User: The target is a thermonuclease family protein from Rhodococcus.

Target sequence: MDRVIDGDTVDVLLATGGEPVRVRILGIDTPETVDPDAPVQCWGPEANAWAHQQLDGTTITVTADPVADDTDRYGRLLRYVLLPDGSNYSVRAAETGMARAYIYQGQQLTEAANIAAAQATAQSNGVGLWGAPCFGEAARR

Starting binder: GKFISSPPLYSLFFNFFMALKQPPLDKELIDEFIKQVKQIKLENIKDKYDRKNFIFFTKYAEKLLKEKGYKVKFNN

Predicted structure:
């Protein structure tokens, strides 16, 4: 790990060296918090702090999804992040209510069902952004 | 410095944000959070992005505390 940008965007140092590479993490969308040109969304600060707690100072694995493009139009790598214990970060973010399941460009990602199931559990239990005060709404409060 | 800048800093704020979301309020945890944040000196946070986030999180924490009836200013 080099830097957490926000809950769904990180810069990583690859084992091959070179400049940090920006990764857009597949399958999730986190509440906006750090973009000065966008409003802070409900649960944004909480999701940001959580993402840092999970990722800072860790060695992660980035893996491609065969059904996704390799990069987006901004040149960011489109990857899953695997935590040191091998678990999928997108699944964990969804199951804790720190991110929403997200369908990029209408593509059904390989992990989409797992991420959606994790979100459904979080919704059912009212955790994270699905509980008070957001109750699933992105609008500022 | 003595402070480790990334995981302990963000864990402190995240745990506090969660504590405020779980009624009834744990006043002991809130008081301890306020004490710990007031002891953090901005100049002891070496990473410039961690300093920016610390400023942002302290402002957010002040807002949340005000909503719960506390009057706190963090002058770090």
């Amino acid at each position: 790990m080099d830097r957490v940008i926000d809950g769904d965007t990180v810069d990583v140092l690859l084992a091959t060296g070179g400049e940090p590479v920006r990764v857009r993490i597949l399958g999730i969308d986190t509440p906006e918090t750090v973009d000065p040109d966008a409003p802070v969304q409900c649960w944004g600060p909480e999701a940001n702090a959580w993402a840092h707690q999970q990722l800072d100072g860790t060695t992660i694995t980035v893996t491609a999804d065969p059904v996704a493009d390799d990069t987006d139009r901004y040149g960011r790598l489109l990857r899953y992040v695997l935590l040191p214990d091998g678990s999928n970060y997108s699944v964990r973010a969804a199951e804790t209510g720190m991110a929403r399941a997200y369908i990029y460009q209408g593509q059904q990602l390989t992990e989409a069902a797992n991420i959606a199931a994790a979100q459904a559990t979080a919704q059912s239990n009212g955790v994270g952004l699905w509980g008070a005060p957001c109750f699933g709404e992105a609008a500022r409060r | 410095g003595k402070f480790i800048s990334s995981p302990p800093l963000y864990s402190l704020f995240f745990n506090f944000f969660m504590a405020l979301k779980q009624p009834p309020l744990d006043k002991e945890l809130i008081d301890e959070f306020i004490k710990q944040v007031k002891q953090i000196k901005l100049e002891n946070i070496k990473d410039k992005y961690d300093r920016k986030n610390f400023i942002f999180f302290t402002k957010y924490a002040e807002k949340l505390l005000k909503e719960k009836g506390y009057k706190v200013k963090f002058n770090n």

Model: Every structure and outcome here is a computed prediction, and none comes from measurement.

User: If the binder variant with F17H and F56L were made, would it lose grip on the target?

Model: Yes, its predicted grip loosens greatly, so the starting binder remains the working design. Originally, F17 rests against target E46 and F56 against target P45. The variant cannot be placed reliably on the target, and either substitution could be responsible.

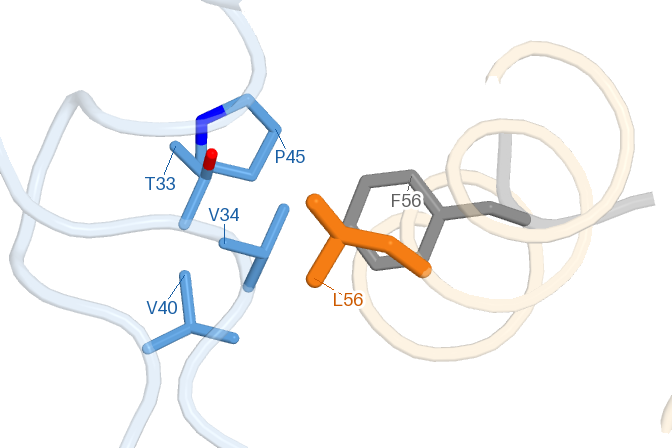
F56L near target T33, V34 and P45, with the old side chain gray, the new one orange and target residues blue. Only one of the repeated predictions is pictured each time, with dashes for its possible hydrogen bonds; a bond that most other predictions lack is treated as absent in the text.

User: Does the binder bind the target better with M18H?

Model: No, it is predicted to bind far worse. M18 lies against target W43 and E46, whereas histidine leaves no dependable binding arrangement. A rigid, polar ring probably substitutes poorly for a flexible, nonpolar chain beside tryptophan.

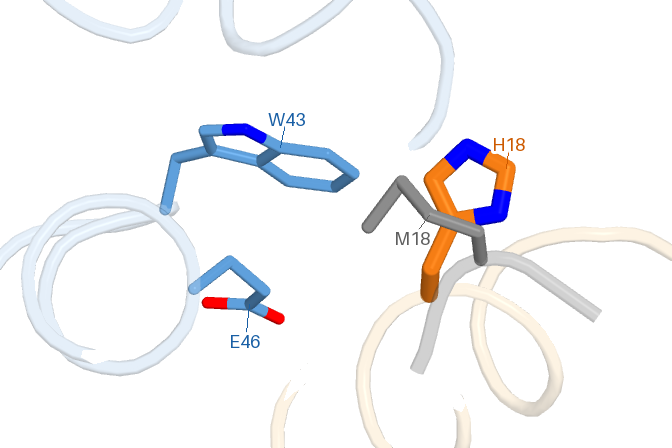
M18H beside target W43 and E46.

User: True or false: relative to the working design, S6E with F14M would favor binding.

Model: False; the pair is predicted to disfavor binding. S6 touches target D56, and F14 nestles among target A49, W50, Q53 and M98. The variant's placement is uncertain. Glutamate may repel the target's aspartate, and methionine may fill the ring's space poorly, but these effects cannot be separated.

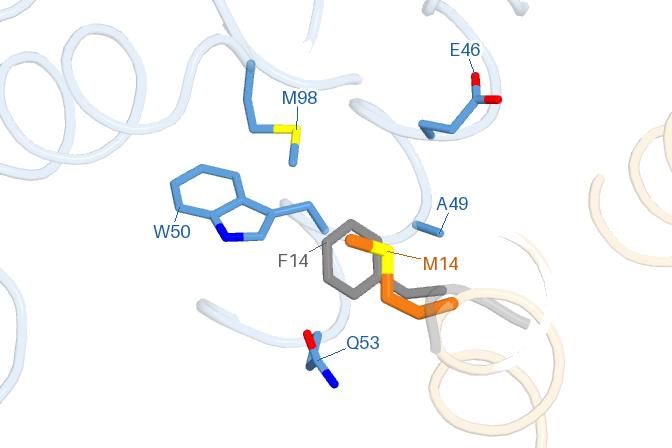
F14M among target A49, W50, Q53 and M98.

User: Would D47Y with Y60E help or hurt the interaction?

Model: Hurt, and badly, in the prediction. D47 forms a salt bridge with target R3, while Y60 covers target P45 and E46 and hydrogen-bonds to the latter. No trustworthy pose emerges for the variant. Losing these contacts, or putting one glutamate beside another, could explain it.

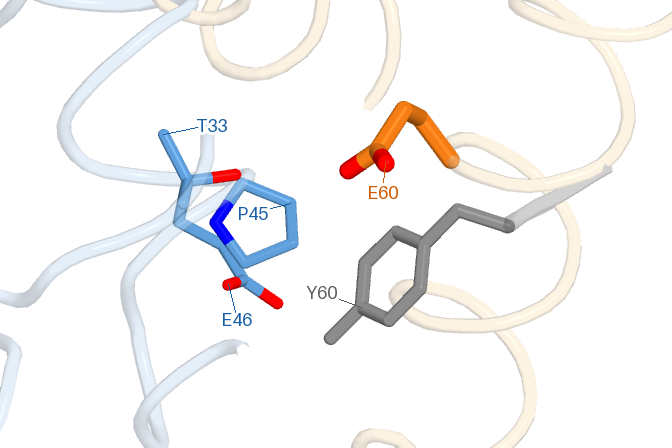
Y60E near target P45 and E46, with the variant laid onto the earlier design's pose.

User: Suppose F56L alone were present. Would this become a poorer binder?

Model: No, it is predicted to be a better one, and it becomes the working design. Phenylalanine presses on target P45, whereas leucine only grazes target T33, V40 and P45. The binder shifts, bringing its F17 against target P45 and its N53 into a hydrogen bond with target N48. The smaller side chain may let its neighbors settle. This also points to F17H as the likely problem in the first variant.

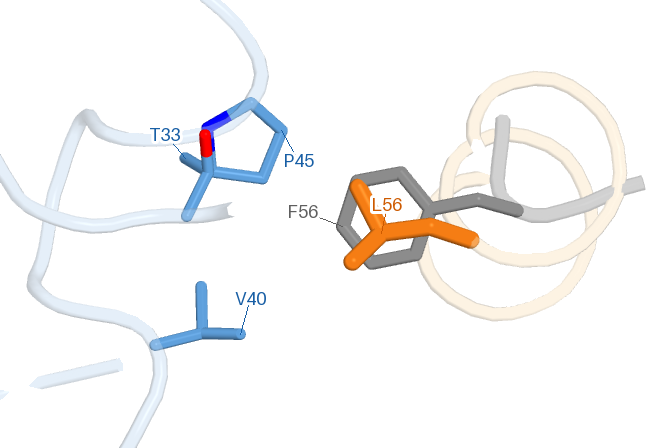
F56L beside target T33, V40 and P45.

User: If the F3L variant were made, would it lose grip?

Model: No, its expected grip stays about the same, and F3 is kept. Neither side chain at this loop position makes lasting contact with the target.

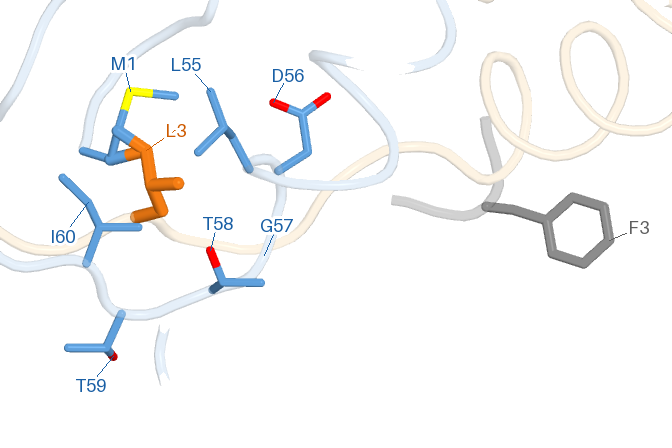
F3L near target D56, G57 and T58, with the old binder laid onto the new pose.

User: Does the binder bind better with Y10Q?

Model: No, predicted binding is far worse. Y10, on the binder's first helix, leans on target A49 and H52, and glutamine yields no reliable pose. Its polar amide probably cannot replace the ring's nonpolar surface.

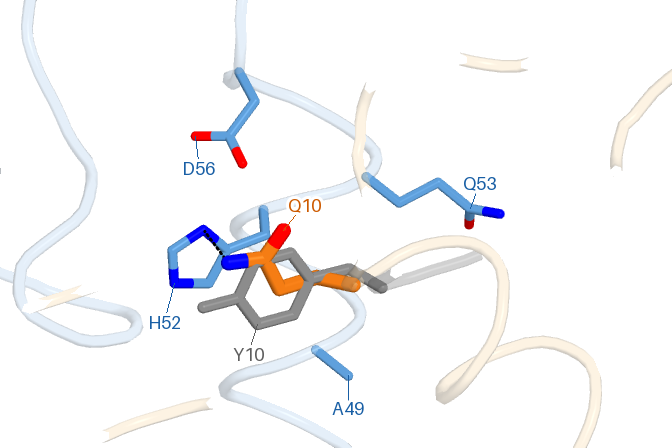
Y10Q near target A49, H52 and Q53.

User: True or false: P8N would favor binding.

Model: False; computed binding is essentially unaffected, so P8 stays. Although this position is on the first helix, neither proline nor asparagine consistently reaches the target.

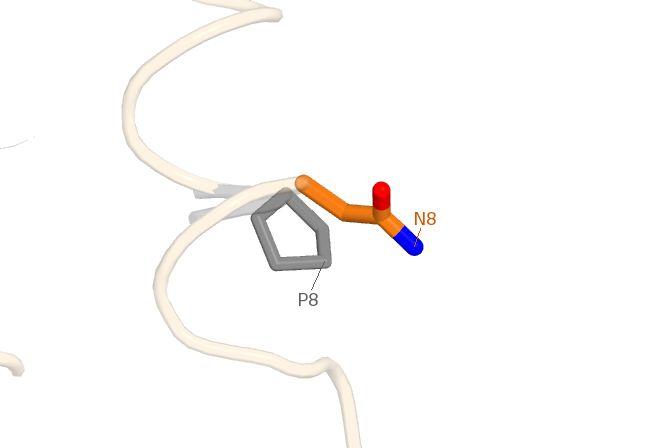
P8N, with no target residue close enough to draw.

User: Would K46E in the binder help or hurt?

Model: Neither, really, according to the prediction, and it is not adopted. This loop residue has no stable target partner with either charge, which probably explains the indifference.

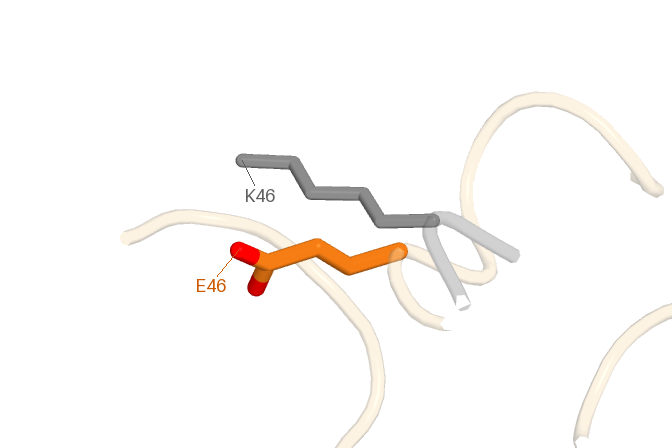
Binder K46E, with no target residue within drawing distance.

User: Suppose Y10F and K63E were present. Would this become a poorer binder?

Model: No, it is modelled as about as good as before, and the working design stands. F10 keeps tyrosine's contact with target H52, though not A49, suggesting the hydroxyl is dispensable. On the binder's third helix, K63 sits near the like-charged target R141, while E63 forms a salt bridge with target R140. Elsewhere, contacts are traded: target Q53 hydrogen-bonds to binder N15 instead of S11, for example. Gains and losses may cancel.

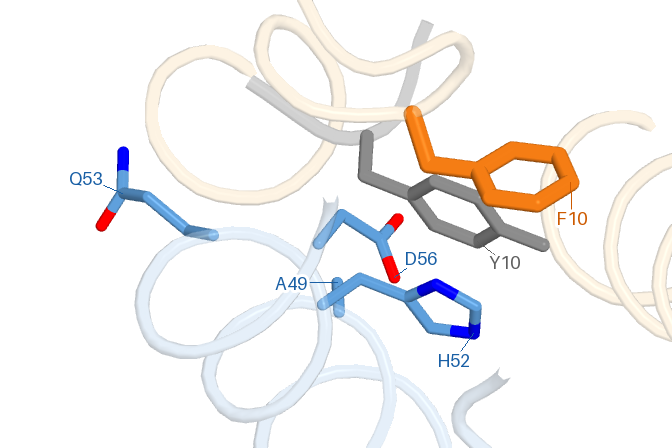
Y10F near target A49, H52 and Q53.

User: If the M18F variant were made, would it lose grip?

Model: Yes, its predicted grip loosens. Phenylalanine fails to maintain methionine's contacts with target W43 and E46, and binder P7 comes off target D56. Being nonpolar seems insufficient here; methionine's slim, flexible shape probably matters too.

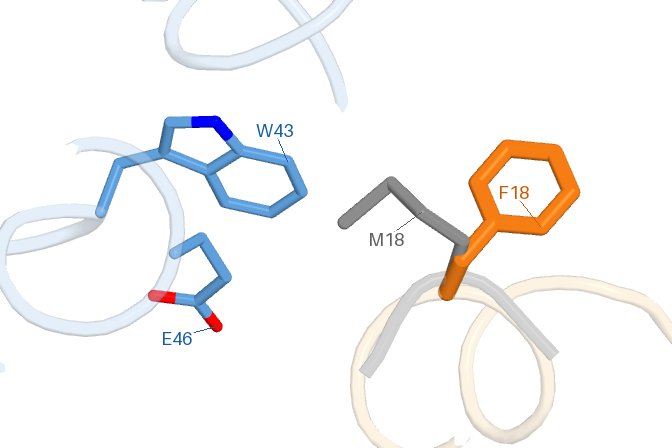
M18F beside target W43 and E46.

User: Does the binder bind better with F17M and Y60W?

Model: No, it is expected to bind far worse. M17 still meets target P45 and E46. W60 keeps target P45 and reaches V40 and R140, but gives up tyrosine's packing and hydrogen bond with target E46. That loss may matter, as may removing the ring at binder position 17.

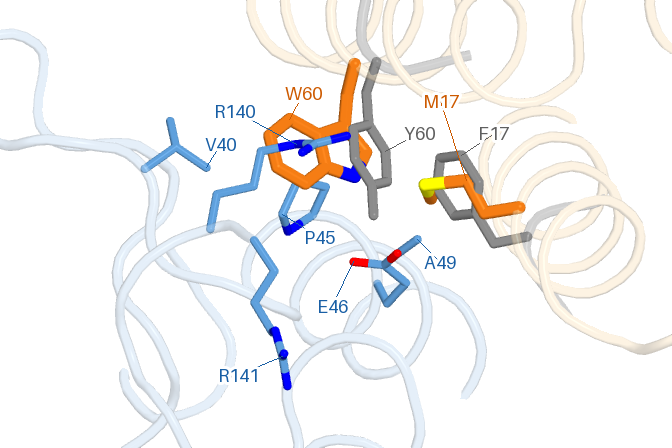
Y60W and F17M near target V40, P45, E46 and R140.

User: True or false: Y10T, F14Y and M18Y together would favor binding.

Model: False; they strongly disfavor predicted binding, leaving no convincing pose. The original residues line the binder's first helix, meeting target residues that include H52, W50 and W43, respectively. Threonine may be too short, Y14 may bury a hydroxyl, and Y18 may be too bulky, though none can be singled out.

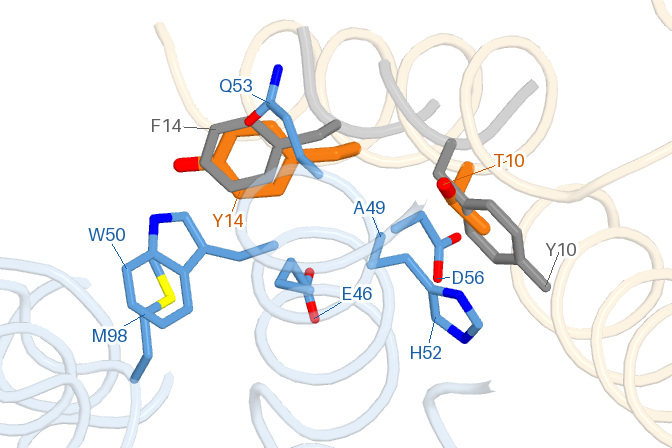
F14Y and Y10T near target A49, W50, H52 and M98.

User: Would Y10L with K21H help or hurt?

Model: Help, by the prediction, and this becomes the working design. L10 retains contact with target H52 but not A49. H21 stays against target W43, as lysine does, and adds a hydrogen bond to target E46. The pose also moves: binder K2 forms a backbone hydrogen bond with target A15, and binder F3 meets target V12 and L13. Meanwhile, binder S6 and P7 leave target D56, and binder S11 loses its hydrogen bond to target Q53. Neither substitution can take sole credit.

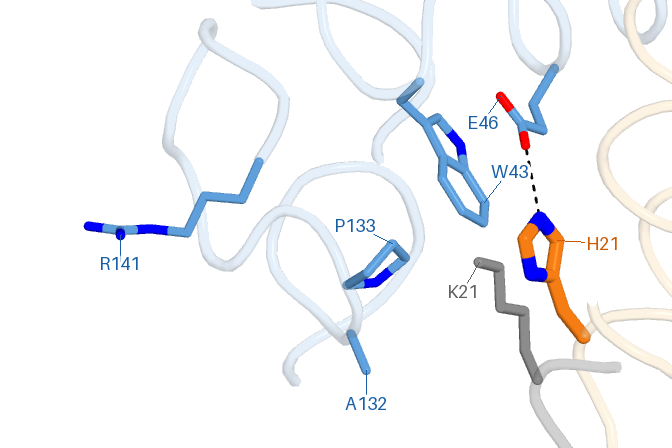
K21H near target W43, E46 and P133.

User: Suppose P7K, L10Y and S11T were present. Would this become a poorer binder?

Model: No, a better one is predicted, and all three enter the working design. P7 only brushes target G57, whereas K7 lies along target Q53. The restored Y10 spans target A49 and H52, while T11, like serine, makes only glancing contact. Another shift removes the new K2 and F3 contacts, but binder S6 hydrogen-bonds to target D56, binder H21 reaches target P133, and binder F57 meets target P45. Fuller packing along the helices may explain the joint gain.

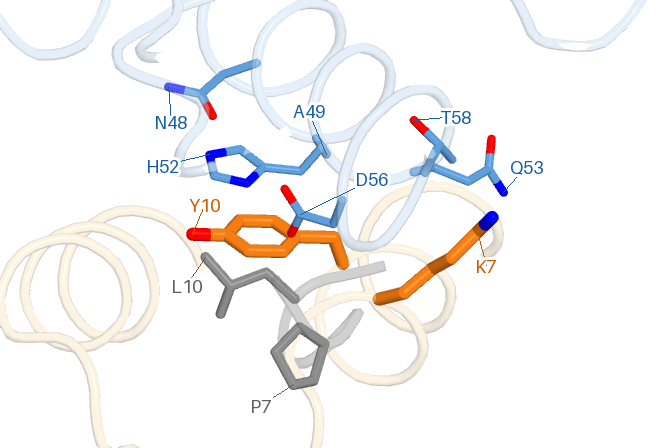
L10Y and P7K near target A49, H52, Q53 and D56.

User: If a variant with N15T, F17I and F57W were made, would it lose grip?

Model: Yes, its modelled grip loosens sharply. F17 spans target P45, E46 and A49, but I17 keeps only E46. T15 loses asparagine's faint touch on target Q53, while W57 retains target P45, N48 and A49. Binder Y10 also loses target A49, and binder M18 loses target E46. Branched isoleucine may cover this surface poorly, or the larger tryptophan may disturb the fit.

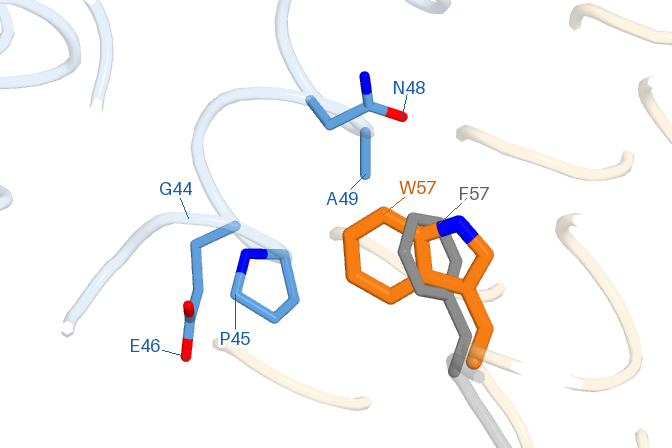
F57W beside target P45, N48 and A49.

User: Does the binder bind better with Q39E and A61G?

Model: No, predicted binding is about the same, and neither is carried forward. These positions, on the binder's second and third helices, have no persistent target contact before or after.

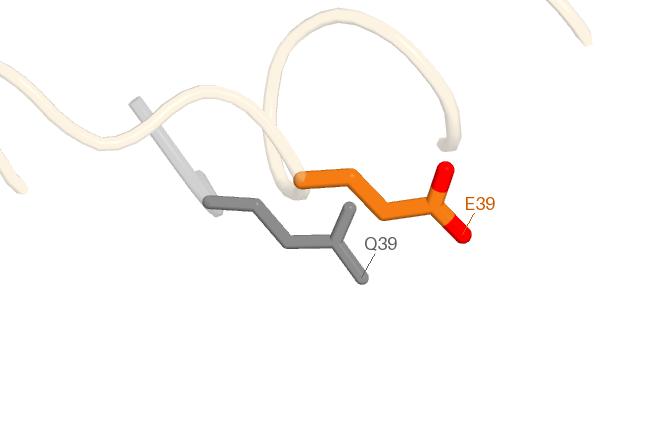
Q39E, with no target residue near enough to show.

User: True or false: F17N, M18T and L56T together would favor binding.

Model: False; they are predicted to disfavor it heavily. N17 keeps target E46 but loses P45 and A49, and T18 no longer holds target W43 or E46. T56, like leucine, just skims target T33. Shorter, polar side chains at binder positions 17 and 18 probably remove important packing, although no substitution is isolated.

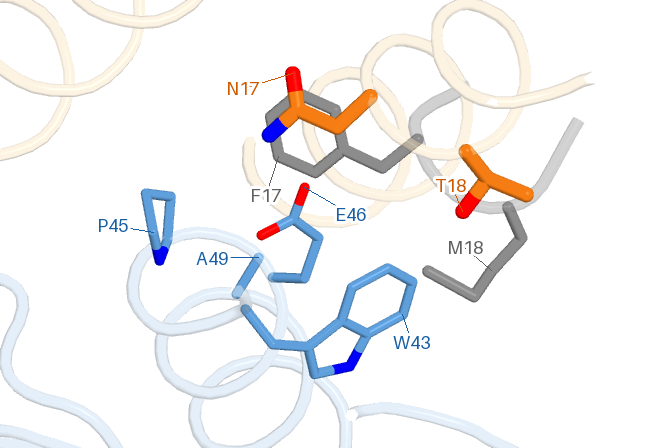
F17N and M18T near target W43, P45, E46 and A49.

User: Which design is best overall?

Model: The working design carrying P7K, S11T, K21H and F56L is predicted to bind far better than the start, with a confidently modelled interface.

Its sequence is: GKFISSKPLYTLFFNFFMALHQPPLDKELIDEFIKQVKQIKLENIKDKYDRKNFILFTKYAEKLLKEKGYKVKFNN

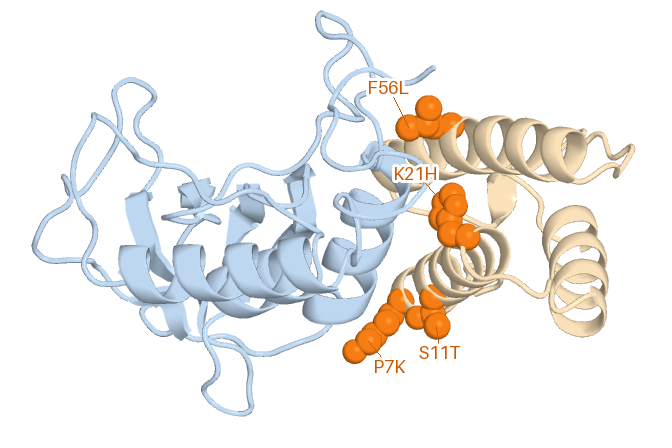
The whole final complex, with the target pale blue, the binder pale orange and side chains that differ from the start as orange spheres.

User: What does this target want from a binder?

Model: The predictions favor a largely nonpolar face against the target helix spanning P45 to Q53 and the nearby W43. On the binder's first helix, that means phenylalanine at 14 and 17, flexible methionine at 18, and a substantial nonpolar surface at 10, where tyrosine serves and phenylalanine or leucine is tolerated in combination. The case for F14 and F17 rests on variants with several substitutions.

On the third helix, they favor F57 against target P45, N48 and A49, and leucine over phenylalanine at binder position 56. Binder Y60 and H21 offer rings that both pack and hydrogen-bond to target E46, though neither is assessed alone.

The predictions argue against small or strongly polar replacements at binder positions 10, 17 and 18, rings at 18, and probably acidic residues facing target E46 or D56. Substitutions away from the interface make little predicted difference.